Designing a nanobody against a DUF1476 domain-containing protein

The target was a DUF1476 domain-containing protein from Pseudomonadota, possibly represented here by a single domain. Its binding site lay on helices, where nonpolar side chains sat among glutamates and arginines. The binder was a 116-residue nanobody, numbered sequentially here rather than by an antibody scheme.

Target sequence: MGRLFEDRERAEELLFARSEEARFLAHCNALRKLAAYAGERRGLDMQATETYAETLISLSVEGHRDAELLEQVRADIAARNDTIDASEMTAVFGRCLASAAEEMRATR

Starting nanobody: QVQLVESGGGLVRTGGSLRLSCAASGSPFLILLWKWYRQAPGLQREWIATIFAPGPPRYASSVEGRFTGSRENEETVYLYLNNLEPEDTAVYYCEVFVLRGFRSYWGQGTQVTVSS

This is the structural model for those sequences.
Amino acid sequence: MGRLFEDRERAEELLFARSEEARFLAHCNALRKLAAYAGERRGLDMQATETYAETLISLSVEGHRDAELLEQVRADIAARNDTIDASEMTAVFGRCLASAAEEMRATR
Amino acid sequence: QVQLVESGGGLVRTGGSLRLSCAASGSPFLILLWKWYRQAPGLQREWIATIFAPGPPRYASSVEGRFTGSRENEETVYLYLNNLEPEDTAVYYCEVFVLRGFRSYWGQGTQVTVSS
């Protein structure tokens, strides 16, 4: 196999790795934004909001699905006598995902 | 503020092994991923490995099978360099991506020199 196959294989590996990294970071950033939204509604200060973001991201990397995380966030908001229904929570997260993806494109 | 220190570089003969480490220090933080790069004299910096907080590491084909990355703990990763060749001579750099500020930090690098 000549240099052309090795160069193409290396390029494809780099693109896949950068794509996987970008998807992971965008998802983490979306969860960070969700935590900020929830923190504002819950009256959390900056440190508590950062801790909440770490909690959501840790649950995600442990295998919890986004739907489970959204239900947890809804419950946490409800514990502060502030309510948000499931469709509204989903819409908020959709905006977090879009914003996170936009930010990842801007940092390329 | 995050500070990174790479260490473990040195002079080694062809076929030898080294263990590089990348240690983060400073205020508490969550690291989302670690990356290893190297830069040989006169060449552009080359990506060689990514270690995600979750899941398996990824490697450039030029080092796969010879280099192994692993997390020691929340603040330290290792890169095991095996079956080293003179072409592996380079300064090896660590980059971390952290949740706080959602940005990356770089270390100063550690020199690896592989003699014939």
């Amino acid at each position: 196999m000549g240099r052309l196959f090795e160069d193409r294989e290396r390029a494809e590996e780099l693109l896949f790795a950068r794509s996987e990294e970008a998807r992971f970071l965008a998802h983490c950033n979306a969860l960070r934004k969700l935590a900020a939204y929830a923190g504002e509604r819950r009256g959390l200060d900056m440190q508590a909001t950062e801790t909440y973001a770490e909690t959501l991201i840790s649950l995600s990397v442990e295998g919890h699905r986004d739907a489970e995380l959204l239900e947890q966030v809804r419950a946490d908001i409800a514990a502060r006598n502030d309510t948000i229904d499931a469709s509204e929570m989903t819409a908020v997260f959709g905006r977090c995902l879009a914003s996170a993806a936009e930010e990842m494109r801007a940092t390329r | 503020q995050v500070q990174l220190v790479e260490s473990g570089g040195g002079l080694v003969r062809t076929g030898g092994s080294l263990r590089l480490s990348c240690a983060a220090s400073g205020s508490p933080f969550l690291i989302l991923l670690w990356k290893w790069y190297r830069q040989a004299p006169g060449l552009q910096r080359e990506w060689i490995a990514t270690i995600f907080a979750p899941g398996p590491p990824r490697y450039a084909s030029s080092v796969e099978g010879r280099f192994t990355g692993s997390r020691e703990n929340e603040e330290t990763v290792y890169l095991y360099l095996n079956n080293l060749e003179p072409e592996d001579t380079a300064v090896y750099y660590c980059e971390v991506f952290v949740l706080r500020g959602f940005r990356s930090y770089w270390g100063q690098g550690t020199q690896v020199t592989v003699s014939s």

All structures and effects on binding described here were computed, and none was measured.

In the starting model, the nanobody's CDR1 laid L30, L32 and L33 against the target, while K35 formed a salt bridge with target E21. From CDR2, F52 and P54 met target F24, and R58 paired with target E20. CDR3 contributed F97, L99 and F102, and framework residues reached the target's R10, E13 and A17. This design served as the initial running best, and each mutant was built on and compared with the running best of the moment.

The first mutant, F to S at position 102 in CDR3, was predicted to be harmful. The phenylalanine had rested against target L25, C28, N29 and R32, whereas serine only grazed R32. A salt bridge from binder E46 to target R10 also disappeared. Serine was probably too small to cover the surface that the ring had occupied.

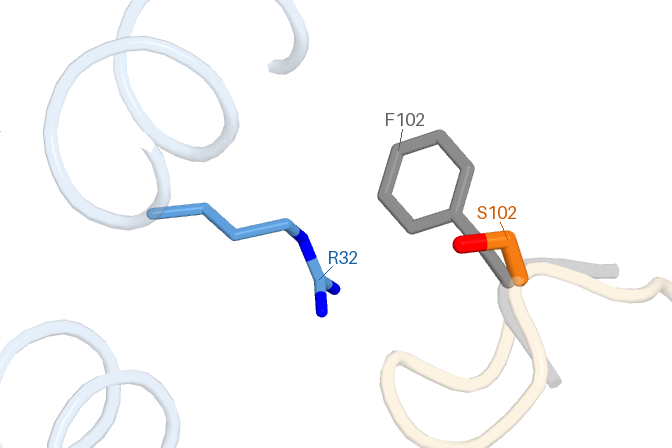
F to S at position 102 beside target R32, with the old side chain in gray, the new one in orange and the target's residues in blue. In every panel, a dashed line is a polar contact in that particular model; the discussion ignores those that don't recur across predictions.

Combining L to Y at position 32 in CDR1 with Y to R at position 59 in CDR2 was predicted to be strongly deleterious. Binder L32 had nestled against target F24, L25 and C28, while Y59 had made no consistent contact. The mutant could not be placed reliably on the target. Crowding by the new tyrosine was plausible, but the two replacements could not be judged separately.

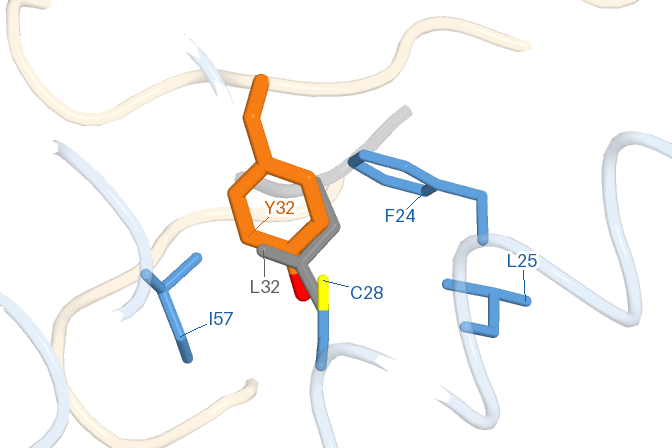
L to Y at position 32, with target F24, L25, C28 and I57.

On its own, L to I at position 32 underperformed in silico. Isoleucine met the same target residues, F24, L25 and C28, so no lost partner explained the result. It has the volume of leucine but branches nearer the backbone, which suggested that exact shape mattered here.

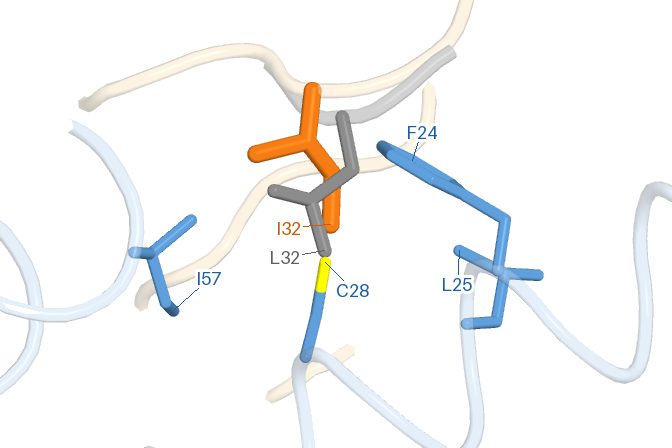
L to I at position 32, shown against target F24, L25, C28 and I57.

Changing Y to N at position 59 was predicted to be neutral, and the running best stayed as it was. Tyrosine had lacked a regular partner, and asparagine merely brushed target E13. Binder E46 lost its salt bridge to target R10, and binder F102 its contact with target C28, so neither interaction appeared essential.

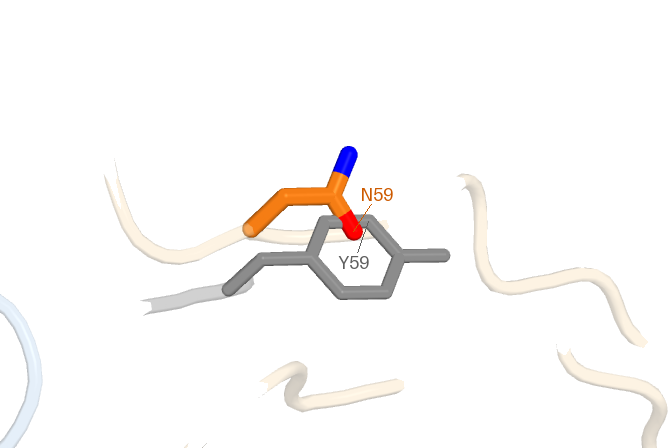
Y to N at position 59, with no target residue near enough to be drawn.

The replacement of P to Y at position 56 in CDR2 was expected to enhance affinity, and this mutant became the running best. Proline had made no lasting contact, while tyrosine just reached target E20 and F24. The E46–R10 and F102–C28 contacts between binder and target again dropped out. Such a light touch explained little, although the ring may have sheltered the rim of the interface, or removing proline may have relaxed the loop.

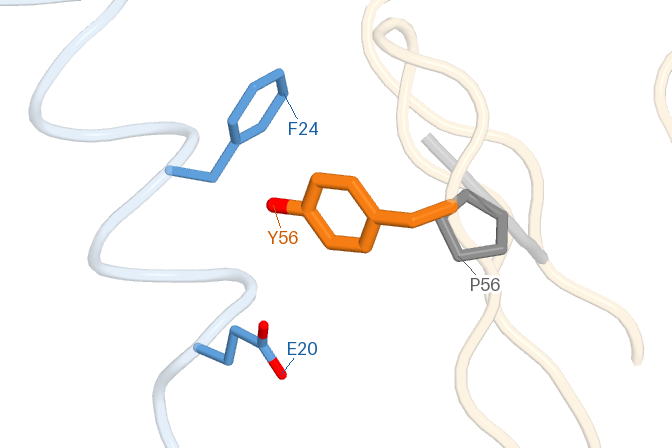
P to Y at position 56, near target E20 and F24.

With Y56 carried forward, F to P at position 97 in CDR3 was expected to reduce affinity sharply. Phenylalanine had leaned on target L25, and the mutant had no dependable bound arrangement. Proline removes both the aromatic ring and a backbone hydrogen-bond donor, so it may have disturbed the base of the loop as well as the contact.

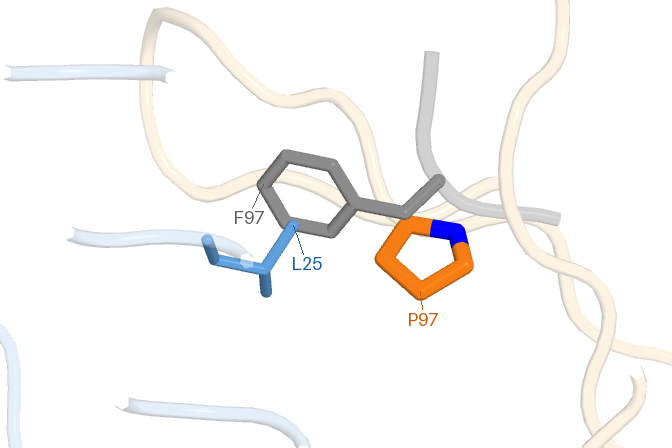
F to P at position 97, with target L25.

A mutant with P to Y at position 54 in CDR2 was predicted to be deleterious. Tyrosine lay against target F24 and V61, just as proline had, leaving the cause unclear. The larger ring found no additional partner and may have fitted the available space less well.

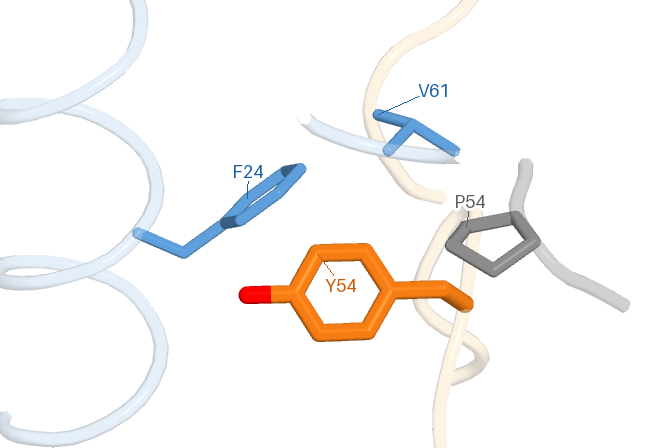
P to Y at position 54, beside target F24 and V61.

T to I at position 50 in CDR2 was predicted to be harmless, though it offered no gain and was not kept. In the running best, threonine both touched target E21 and hydrogen-bonded to it. Isoleucine kept the contact without the bond, suggesting that a compact, branched side chain could do the job without a hydroxyl.

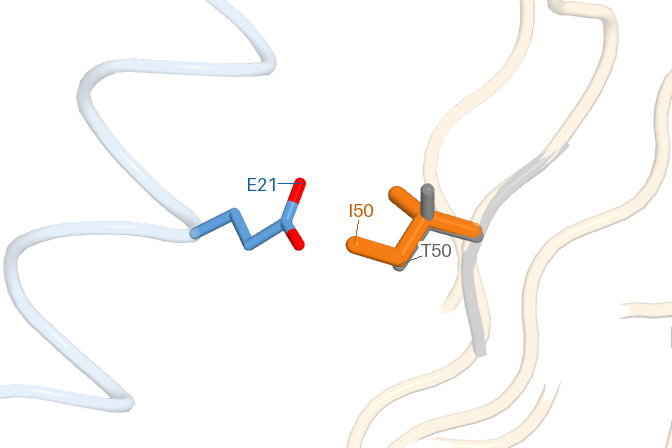
T to I at position 50, next to target E21.

The next mutant paired L to V at position 32 with F to Y at position 52 in CDR2, and it underperformed in silico. Leucine had contacted target L25 and C28, whereas the shorter valine met F24 and C28. Tyrosine retained the phenylalanine's contacts with target E20, E21 and F24 and added a hydrogen bond to the E21 backbone. Binder R100 also gained a salt bridge to target E50. These polar gains may have been outweighed by a poorer fit at position 32, though neither replacement was tested alone.

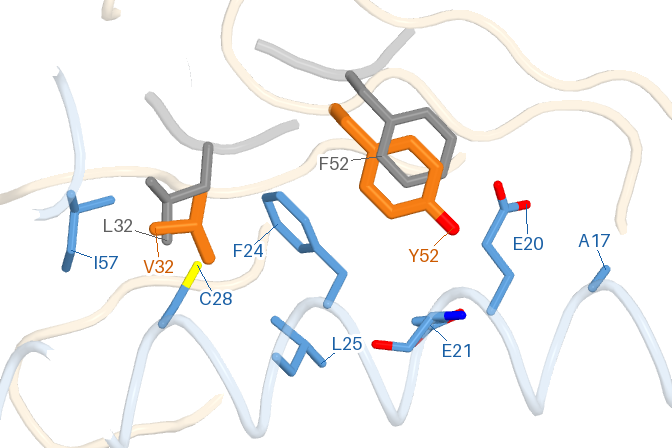
L to V at position 32 and F to Y at position 52, with target residues including E20, E21, F24, L25 and C28.

Together, L to I at position 32 and F to Q at position 97 were predicted to be very harmful. Isoleucine exchanged the leucine's contact with target C28 for one with F24, while keeping L25. Glutamine only skimmed target E21 and L25, where phenylalanine had sat firmly on L25, and binder L99 lost touch with target R32. Isoleucine alone had carried a smaller penalty in the starting design, so the polar glutamine probably added to the damage.

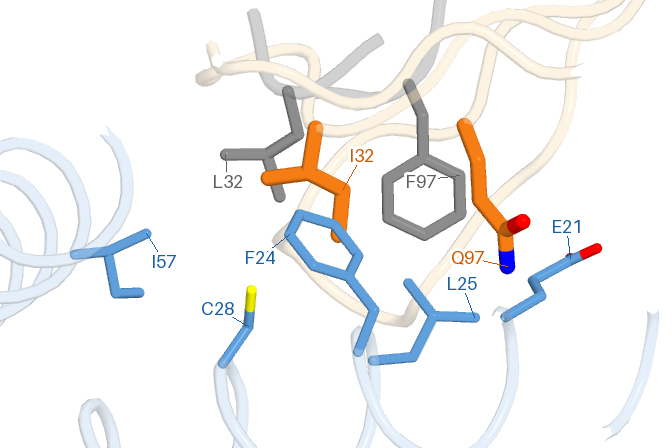
L to I at position 32 and F to Q at position 97, with target E21, F24, L25, C28 and I57.

Two neighboring CDR2 replacements, F to R at position 52 and A to I at position 53, were expected to reduce affinity. Arginine stayed against target F24 and formed a salt bridge with E20, but gave up the ring's close fit against E20 and E21. Isoleucine touched target V61, as alanine had. Elsewhere, binder L33 gained target F24, and binder R58 no longer lay against target E20. The new charge pair seemed a poor exchange for aromatic packing.

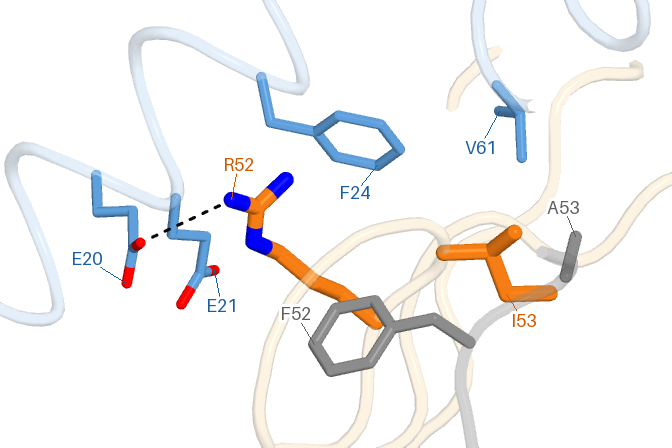
F to R at position 52 and A to I at position 53, with target E20, E21, F24 and V61.

Making L to V at position 33 in CDR1 along with F to W at position 97 was predicted to be deleterious. Valine kept the leucine's contacts with target E21 and L25 and added F24, while tryptophan sat on L25 as phenylalanine had. Binder R58 again lost its packing against target E20. These modest shifts did not clearly explain the outcome or single out either replacement.

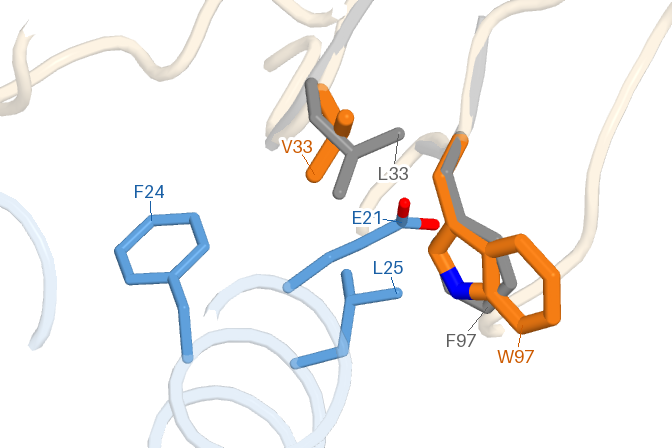
L to V at position 33 and F to W at position 97, with target E21, F24 and L25.

The mutant carrying F to L at position 102 underperformed in silico. In the running best, phenylalanine spanned target L25, N29 and R32, but leucine held only N29. Taken with the serine result, this implied that being nonpolar was not enough. The position seemed to need a broad, flat ring that could reach both the target's leucine and the long side chain of its arginine.

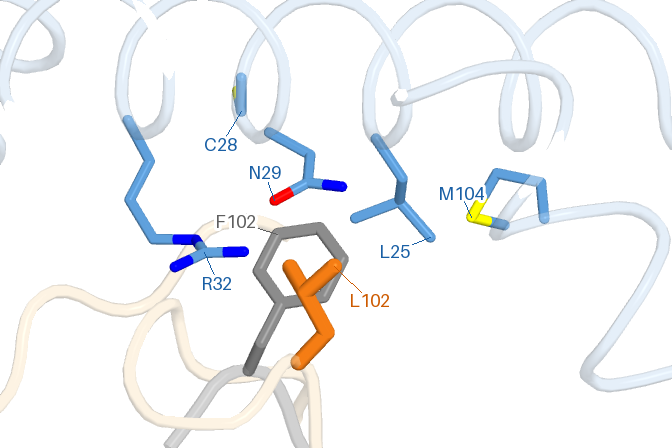
F to L at position 102, with target L25, C28, N29, R32 and M104.

T to N at position 50, accompanied by F to V at position 52, was predicted to be harmful. Neither new residue kept a stable contact. The threonine's bond to target E21 was gone, as was the ring's coverage of E20, E21 and F24, and binder L30 parted from target I57. Because the hydrogen bond had been dispensable earlier, lost packing was the likelier cause.

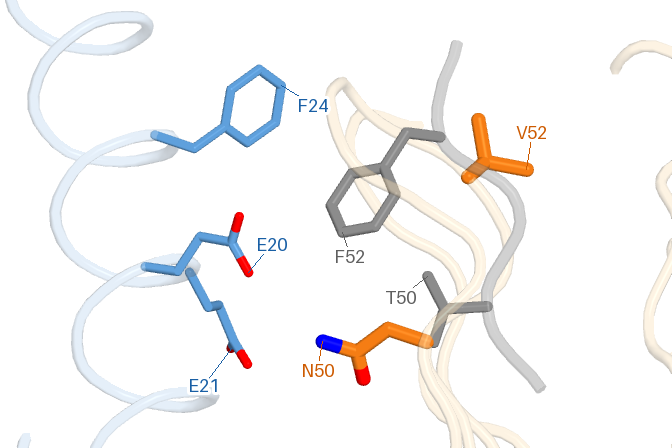
T to N at position 50 and F to V at position 52, with target E20, E21 and F24.

Another mutant joined L to F at position 33 with F to Q at position 102 and was expected to reduce affinity. The new phenylalanine met target E21 and L25, as leucine had. Glutamine made only glancing contact with target R32, abandoning L25 and N29. Binder L30 gained target S58 and V61, binder L32 moved from target L25 to F24, and binder L99 lost target R32. The result fitted the other losses of the ring at position 102, although position 33 may have contributed.

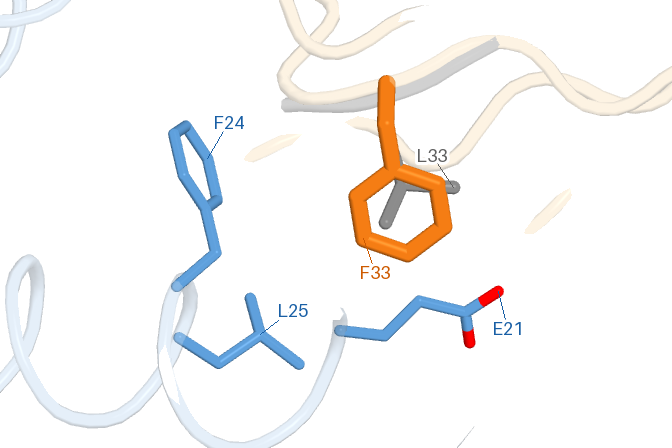
L to F at position 33, with target E21, F24 and L25.

Tested alone, F to R at position 52 was predicted to be deleterious. Of the phenylalanine's partners, target E20, E21 and F24, arginine kept only F24, and this time it formed no salt bridge. Binder L33 gained contact with target F24 while binder P54 lost it. Nearby glutamates thus did not guarantee a good home for a positive charge, perhaps because the ring had been using their nonpolar stems as a packing surface.

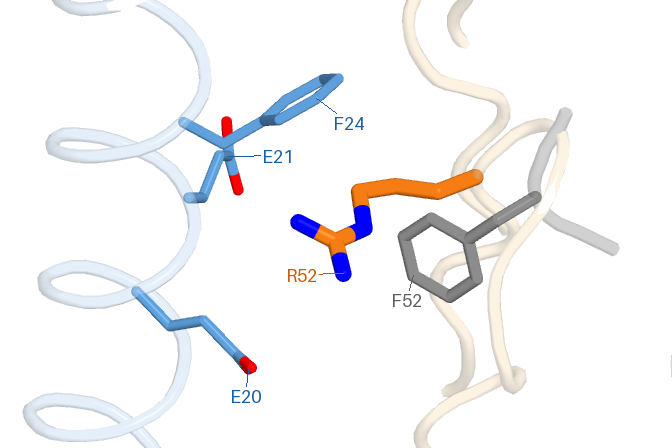
F to R at position 52, facing target E20, E21 and F24.

A mutant with A to L at position 53 and P to N at position 54 outperformed the running best in silico and took its place. Leucine contacted target V61, as alanine had, while asparagine left the proline's partner F24 and scarcely reached V61. Binder L33 picked up target F24, and binder R100 formed a salt bridge with target E50. Leucine may have covered V61 more fully, or asparagine may have let the loop settle differently, but neither could be credited alone. Both gains elsewhere had also appeared in underperforming mutants, so neither ensured an improvement.

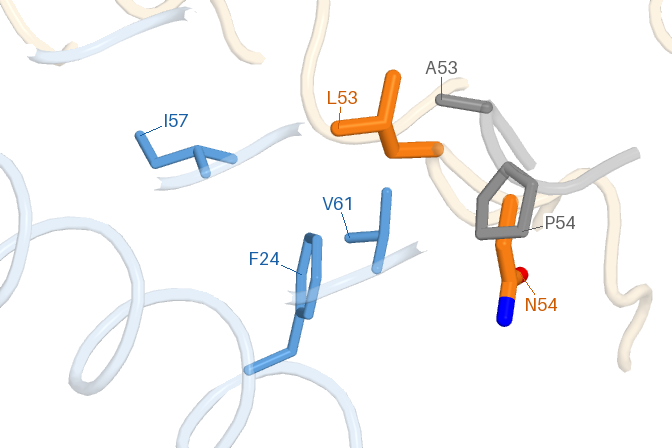
A to L at position 53 and P to N at position 54, with target F24, I57 and V61.

On this new background, T to K at position 50 with F to S at position 102 was predicted to be severely harmful. Lysine replaced the threonine's hydrogen bond and packing with a salt bridge to target E21. Serine barely reached target N29 and R32, where the ring had covered both, along with L25 and C28. Binder L33, W47 and L99 also lost target F24, A17 and A53, respectively. The penalty exceeded that of serine alone in the starting design, hinting that lysine fitted poorly beside a glutamate already paired with binder K35.

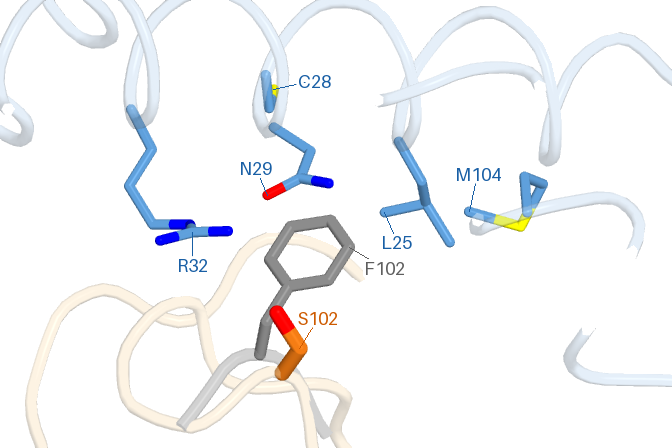
F to S at position 102, with target L25, C28, N29, R32 and M104.

P to N at position 28 in CDR1 was predicted to be neutral and was not carried forward. Neither side chain engaged the target consistently, which probably explained why the exchange mattered little.

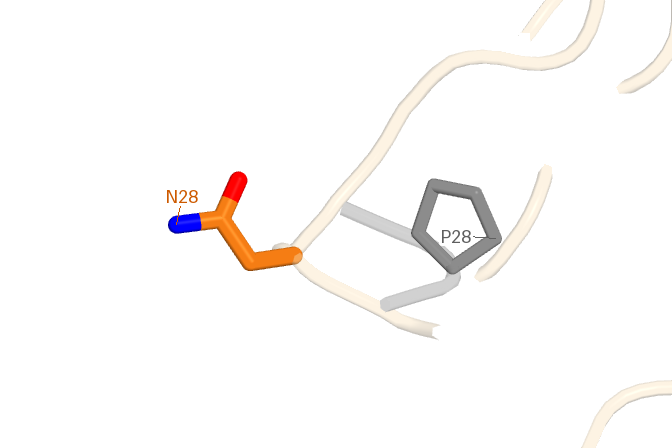
P to N at position 28, with no target residue close enough to appear.

The best design overall therefore carried A to L at position 53, P to N at position 54 and P to Y at position 56, all in CDR2. It far outperformed the starting nanobody in silico, and its interface was modelled with confidence.

Final nanobody: QVQLVESGGGLVRTGGSLRLSCAASGSPFLILLWKWYRQAPGLQREWIATIFLNGYPRYASSVEGRFTGSRENEETVYLYLNNLEPEDTAVYYCEVFVLRGFRSYWGQGTQVTVSS

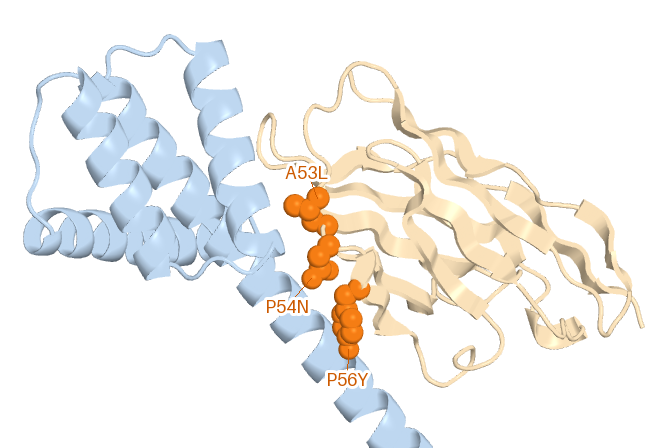
The whole final complex, with the target in pale blue, the binder in pale orange and the side chains that differ from the start as orange spheres.

The predictions favored a binder that covered the target's F24, L25 and C28 and their neighbors with well-fitted nonpolar side chains. That meant phenylalanine at binder position 52 over target E20, E21 and F24, at position 97 against L25, and at position 102 across L25, C28, N29 and R32. Leucine was preferred at binder position 32, and no mutant that changed L33 did better. Position 50 accepted threonine or isoleucine against target E21. The room for improvement lay in CDR2, with tyrosine at position 56 and the pairing of L53, against target V61, with N54.

Other contacts in the final model were never tested by replacement. Binder F29 and L30 lay against target E54, and binder L99 reached target R32, A53, E54 and I57. Binder K35, E46, R58 and R100 formed salt bridges with target E21, R10, E20 and E50, respectively, while binder W47 met target A17 and S61 hydrogen-bonded to target E13.

The predictions argued against smaller or polar substitutes for the three phenylalanines, especially proline at position 97, and against isoleucine at position 32 or tyrosine at position 54. Above all, they favored keeping close nonpolar packing over trading it for an extra salt bridge or hydrogen bond, even on a surface rich in glutamates.